This site poses a problem of mixed chemistry: charged arginines lie beside bulky tryptophans, along a strand whose backbone offers hydrogen bonds. A binder has to accommodate charge, ring surfaces and backbone geometry together. The target is a membrane protein from Xanthomonadaceae, or possibly one domain of it, and the binder is a nanobody.

Target sequence: MAVAEAESASAAPDAATEADYRQSVSKALAKTPGVIRGIWQTQLTLVIDRSGDDAQVWPRICKEVERYPSLRTVRIQLNPRPDHDEPVRWRQCRTF

Starting binder: QVQLQESGGGLVQPGGSLRLSCAASGLTSRIREMGWFRQAPGKEREFVAMIMTRIGLTDYADSVKGRFTISRDNGKNTVYLQMDSLKPEDTAVYYCAALVILRYDKDYVDLEISWGQGTQVTVSS

All structures and binding outcomes here are computed predictions, not measurements. Numbering runs sequentially along each chain rather than by an antibody scheme, and residues belong to the binder unless marked as the target's.

At the start, Val109 and Leu111 in the CDR3 loop pair backbone to backbone with target Gln92 and Trp90. Glu33 in CDR1 and Asp59 in CDR2 form salt bridges with target Arg75.

## Trial 1: D107L/Y108Q

For the D107L/Y108Q variant, predicted affinity declines. In CDR3, Leu107 trades aspartate's backbone hydrogen bond to target Trp58 for one to target Arg94. Gln108 keeps tyrosine's contacts with target Trp58 and Arg91 and adds a hydrogen bond to that tryptophan. These contacts do not explain the decline, and the starting design remains the current lead.

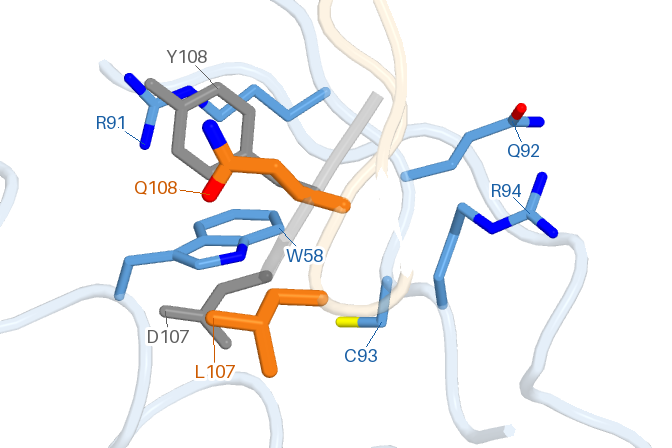
D107L/Y108Q near target Trp58, Arg91 and Arg94, with old side chains gray, new ones orange and target residues blue. Dashes in these pictures mark polar contacts in a single prediction; the discussion ignores those that don't recur across predictions.

## Trial 2: I55M/D59Y

Next to the current lead, I55M/D59Y is predicted to bind far worse. Ile55 only grazes target Thr73, whereas Asp59 bonds to target Thr42 and Arg75. Losing that carboxylate may be costly, but the variant has no reliable modelled structure to check.

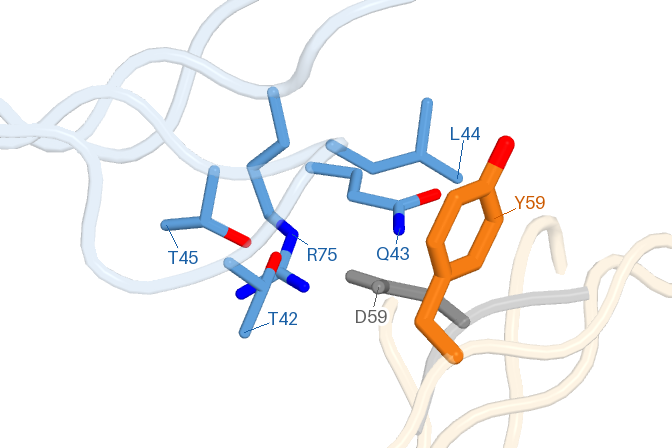
D59Y near target Thr42, Leu44 and Arg75.

## Trial 3: R32Y/L111Q

Put simply, R32Y/L111Q is expected to make the binder stick far less tightly. Arg32 hydrogen-bonds to target Gln92, and Leu111 lies against target Trp90 and Gln92. Polar glutamine may suit that surface poorly, though the variant's placement is uncertain and either replacement could be responsible.

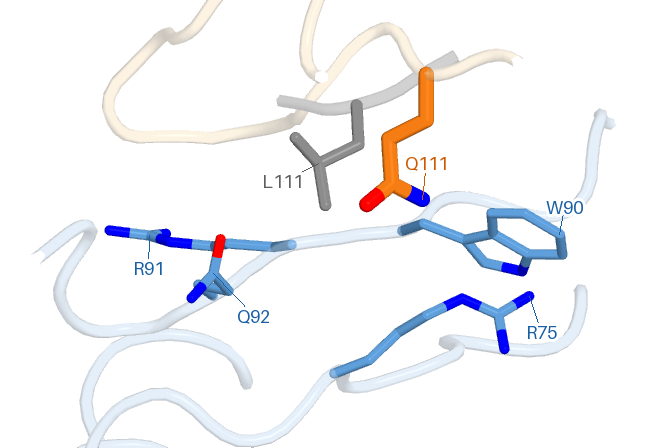
L111Q near target Arg75, Trp90 and Gln92.

## Trial 4: Y108L/V109E

Think of Y108L/V109E as a large downgrade to predicted binding. It removes the ring beside target Trp58 and Arg91 and puts a charge on the residue paired with target Gln92. No dependable arrangement emerges, so the new contacts are unknown.

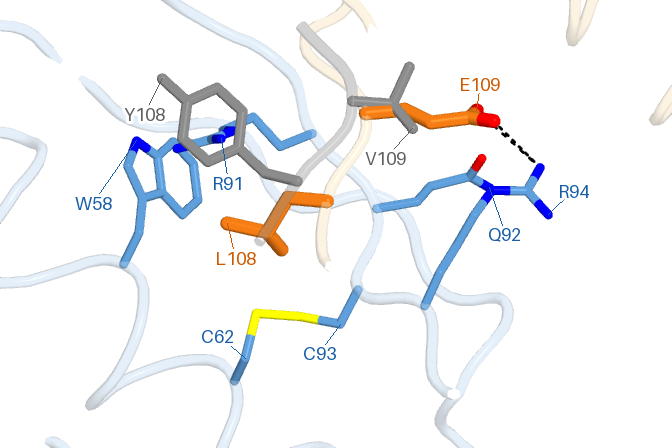
Y108L/V109E near target Trp58, Arg91 and Gln92.

## Trial 5: L99W

Predicted binding after L99W improves, and this variant becomes the current lead. Leu99 in CDR3 touches target Trp90, while tryptophan also reaches target Arg75. A broad indole suits both an aromatic neighbor and arginine's flat, charged group, which plausibly explains the gain. Meanwhile, Met50 moves from target Arg75 to Leu44, and Asp59 exchanges its salt bridge for a hydrogen bond to the backbone of target Gln43.

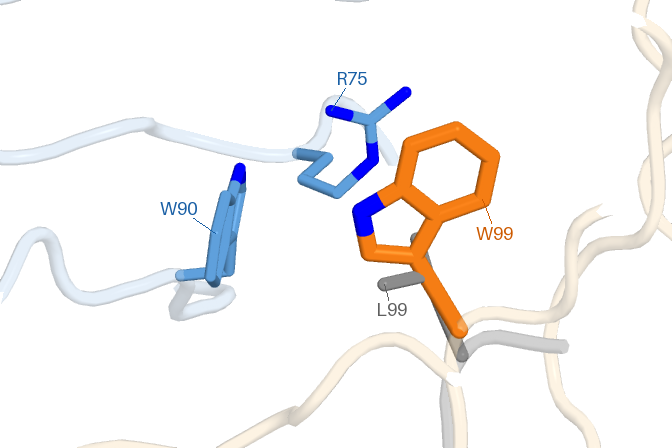
L99W near target Arg75 and Trp90.

## Trial 6: R32E

Given R32E, the variant is expected to roughly equal the current lead in binding. Both side chains hydrogen-bond to target Gln92, whose amide can donate or accept, which may be why reversing the charge is tolerated. Asp59 loses its bond to target Thr42. The replacement is not kept.

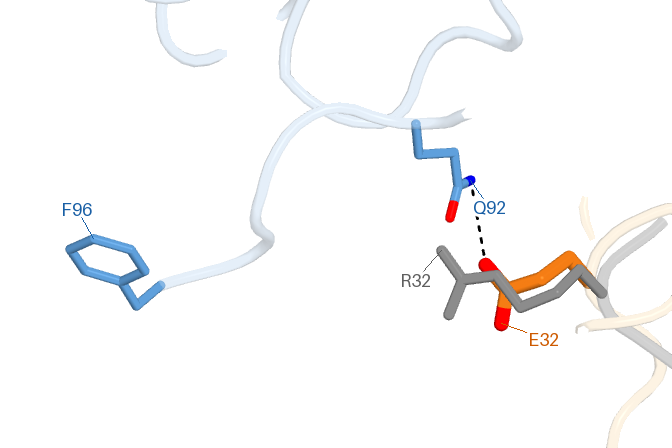
R32E near target Gln92 and Phe96.

## Trial 7: D59Y/L111F

For D59Y/L111F, computed affinity declines sharply. Tyr59 still touches target Leu44 but loses aspartate's hydrogen bonds to target Thr42, Gln43 and Leu44. Phe111 keeps leucine's contacts and adds target Arg91. The lost polar bonds are a plausible cause, although neither replacement is isolated.

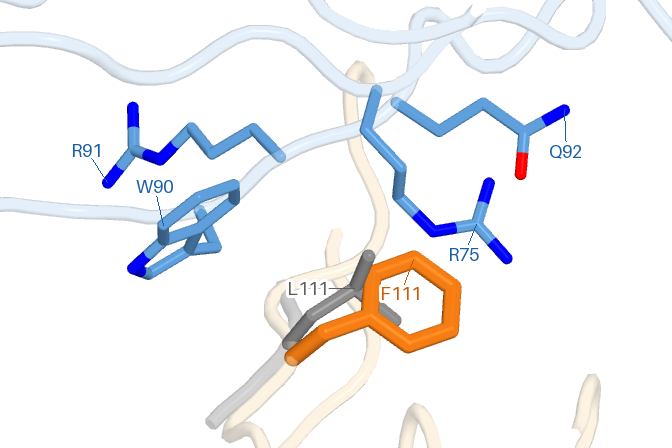
L111F near target Arg75, Trp90, Arg91 and Gln92.

## Trial 8: T58W/V109I

Next to the current lead, T58W/V109I is predicted to bind better, and both replacements are carried forward. Ile109 keeps the backbone bond to target Gln92 and, with one more carbon, now packs against that residue. The binder's new Trp58, in CDR2, only brushes target Gln43 and Leu44. The whole binder also shifts, so the credit cannot be divided.

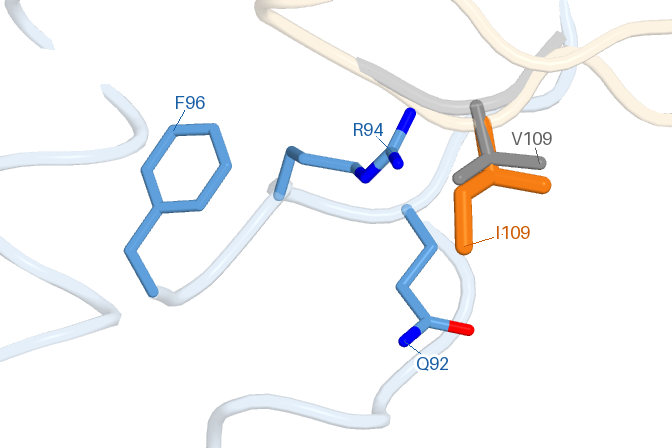
V109I near target Gln92, Arg94 and Phe96.

## Trial 9: M52S/I109E

Put simply, M52S/I109E makes the modelled binder stick much less tightly. Ser52 scarcely reaches target Leu44, where methionine rested, and Glu109 keeps its backbone bond to target Gln92 without the packing. The binder moves, and Arg32 loses its bond to that glutamine. Both replacements remove nonpolar contact, which may explain the loss.

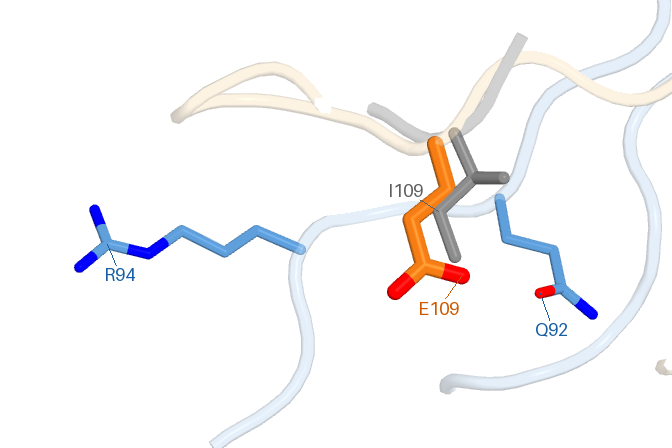
I109E near target Gln92 and Arg94.

## Trial 10: D59E

Think of D59E as a downgrade to predicted binding. Glutamate still touches target Thr42 and Gln43, but the hydrogen bond to the latter's backbone disappears as the binder shifts. Since the charge is unchanged, aspartate's shorter reach probably matters.

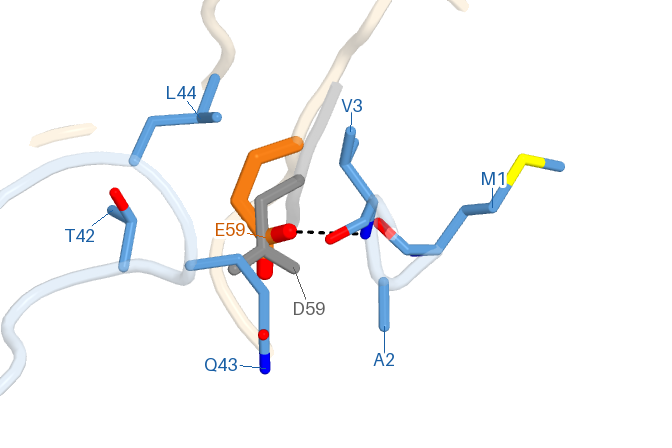
D59E near target Thr42, Gln43 and Leu44.

## Trial 11: W99L

Predicted binding after W99L deteriorates greatly. Leucine retains contact with target Trp90, but both it and Leu111 lose touch with target Arg75. Met50 moves onto that arginine, apparently without compensating. This reversal supports the reading that position 99 benefits from a broad ring.

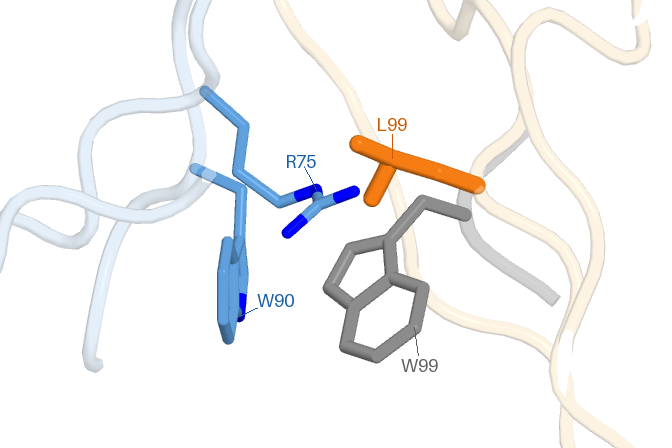
W99L near target Arg75 and Trp90.

## Trial 12: E33N/I101V

Given E33N/I101V, binding is expected to fall far short of the current lead. Shorter, neutral Asn33 loses the salt bridge and hardly reaches target Arg75. Position 101 makes no consistent target contact either way. The lost charge pair is the likelier cause, though Val101 could alter the shape of CDR3.

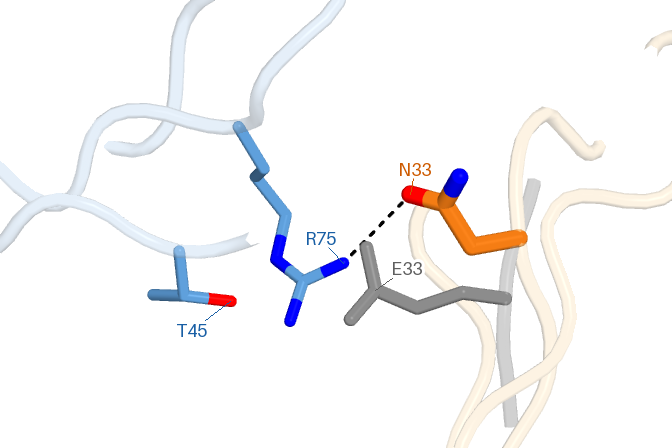
E33N near target Thr45 and Arg75.

## Trial 13: D107I

For the D107I variant, predicted affinity declines. Isoleucine keeps the backbone bond to target Trp58, packs against target Trp58 and Phe96, and adds a backbone bond to target Arg94. These gains do not explain the result, so added contact alone is an unreliable guide.

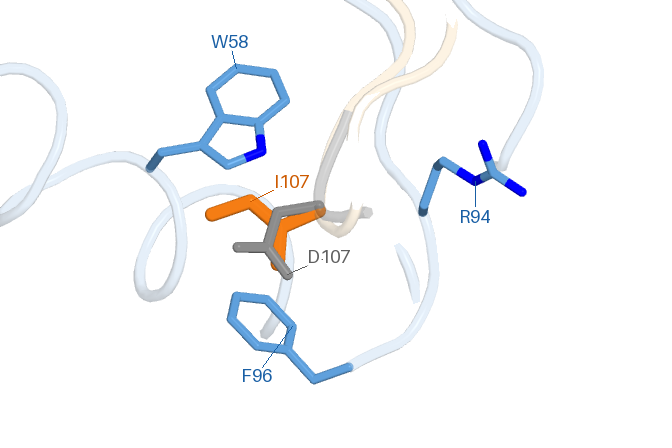
D107I near target Trp58, Arg94 and Phe96.

## Trial 14: Y108N

Next to the current lead, Y108N is predicted to bind far worse. Asparagine still touches target Trp58 and Arg91, but Leu111 loses contact with that arginine, and Met50 with target Thr42. Such a short side chain may support the surrounding interface poorly.

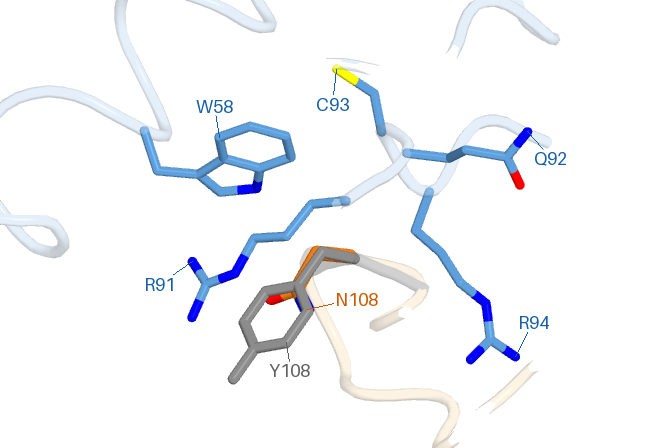
Y108N near target Trp58 and Arg91.

## Trial 15: R32E/W99L

Put simply, R32E/W99L is expected to loosen the binder's grip greatly. Glu32 loses the bonds that arginine now makes to target Gln92 and the target Thr73 backbone. Leu99 touches both target Arg75 and Trp90 in the shifted complex, but offers no ring. W99L alone already causes a large predicted loss, so the share due to R32E is unclear.

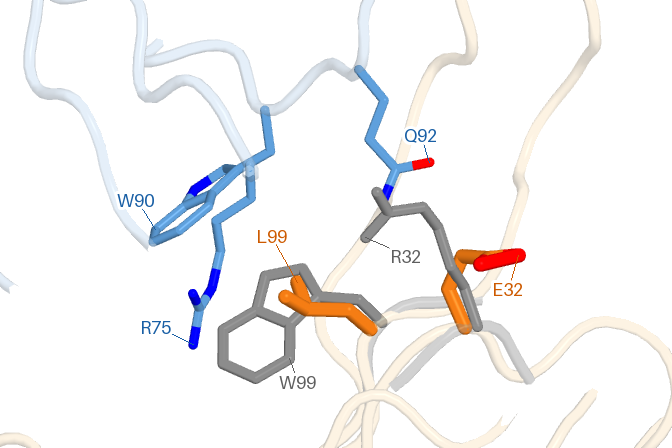
R32E/W99L near target Arg75, Trp90 and Gln92, with the old binder laid onto the new pose.

## Trial 16: I109T/L111F

Think of I109T/L111F as a major downgrade to computed binding. Both backbone bonds survive, but Thr109 stops packing against target Gln92, and Phe111 exchanges target Arg75 for Gln92 as the binder moves. Backbone pairing seems insufficient without well-fitted side chains.

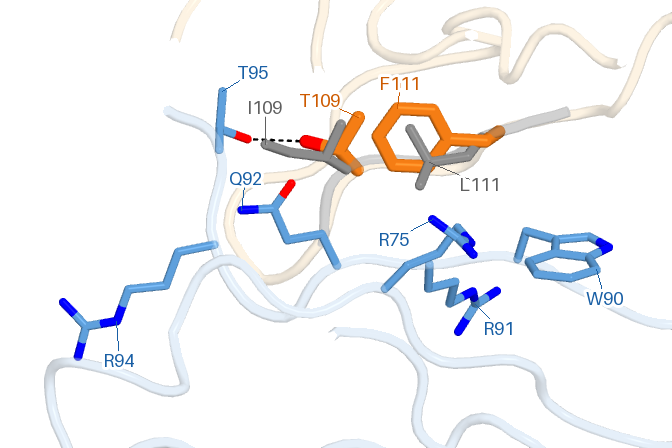
I109T/L111F near target Arg75, Trp90 and Gln92.

## Trial 17: M50Y/Y108Q

Predicted binding after M50Y/Y108Q deteriorates sharply. Tyr50 keeps methionine's contacts with target Thr42 and Leu44, while Gln108 keeps its packing and gains hydrogen bonds to target Trp58 and Arg91. The binder shifts, perhaps to accommodate the rigid ring in CDR2, but the contacts give no clear explanation.

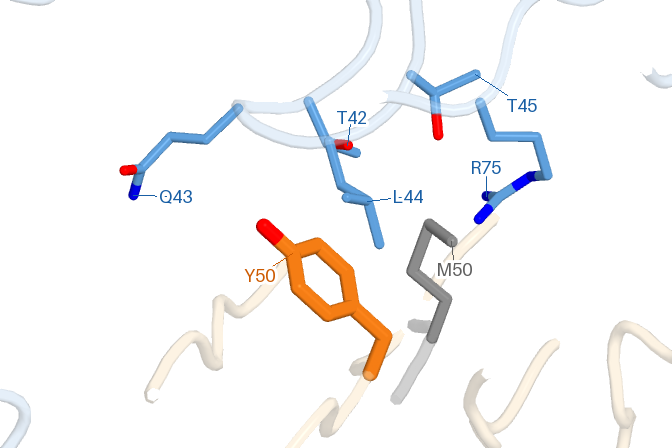
M50Y near target Thr42, Leu44 and Arg75.

## Trial 18: R32H/Y108Q

Given R32H/Y108Q, the variant is expected to surpass the current lead in binding, and it takes over. His32 keeps the hydrogen bonds to target Thr73 and Gln92 and packs against target Arg75, where arginine brought two positive charges together. Gln108 preserves contact with target Trp58 and Arg91. Relief of repulsion is a reasonable inference, but R32H is not tested alone.

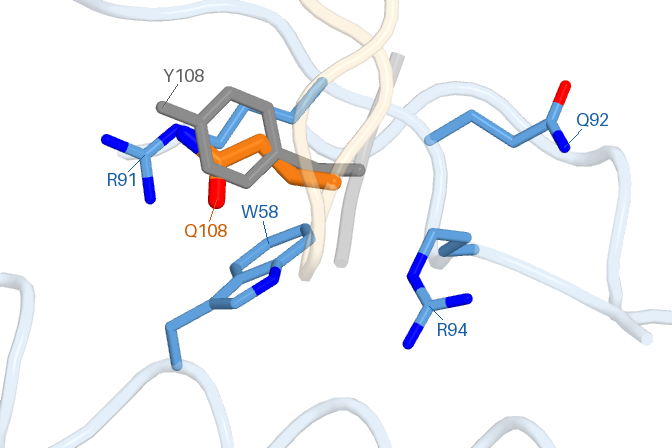
Y108Q near target Trp58 and Arg91.

## Trial 19: D105A/L111W

For D105A/L111W, predicted affinity falls steeply. Asp105 only skims target Arg94, whereas Leu111 nestles among target Arg75, Trp90 and Arg91. Tryptophan may be too bulky there, but the variant cannot be placed reliably and either replacement may contribute.

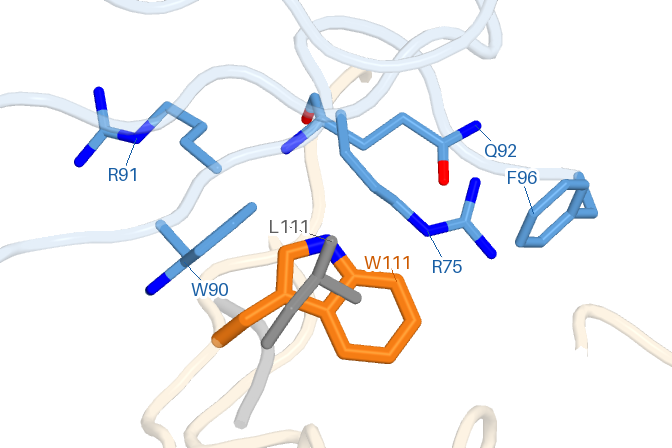
L111W near target Arg75, Trp90 and Arg91.

## What the target favors

The best design comes from trial 18 and carries R32H/T58W/L99W/Y108Q/V109I. It is predicted to bind far better than the start, with a confidently modelled interface.

Final binder: QVQLQESGGGLVQPGGSLRLSCAASGLTSRIHEMGWFRQAPGKEREFVAMIMTRIGLWDYADSVKGRFTISRDNGKNTVYLQMDSLKPEDTAVYYCAAWVILRYDKDQIDLEISWGQGTQVTVSS

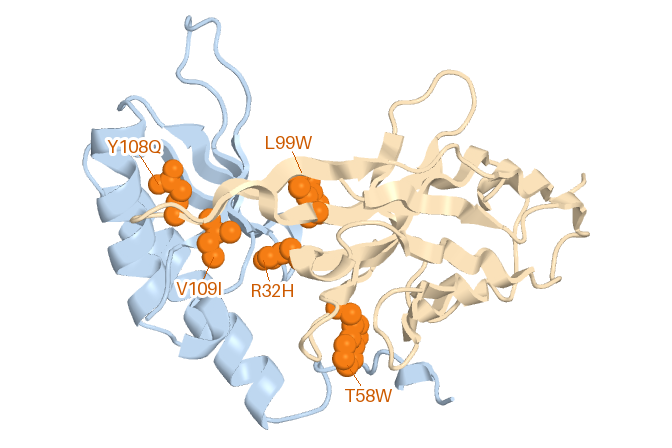
The final complex, with the target pale blue, the binder pale orange and side chains that differ from the start as orange spheres.

The predictions favor a CDR3 that pairs with the target strand from Trp90 to Gln92, using aliphatic Ile109 and Leu111, while Asp110 forms a salt bridge with target Arg91. Around target Arg75, they favor a broad ring at 99, an acid at 33 and, together with Gln108, histidine at 32. The target's Thr42 to Leu44 stretch suits short, hydrogen-bonding Asp59 and flexible Met50 and Met52. The binder's framework and Trp58 also meet target Ala2 to Glu7, though no trial isolates that contribution.

The predictions argue against leucine at 99, glutamate at 59, isoleucine at 107 and asparagine at 108. With less certainty, because the evidence comes from paired replacements, they also disfavor losing the charge at 33, tyrosine at 50 or 59, polar side chains at 109, and glutamine or aromatic rings at 111.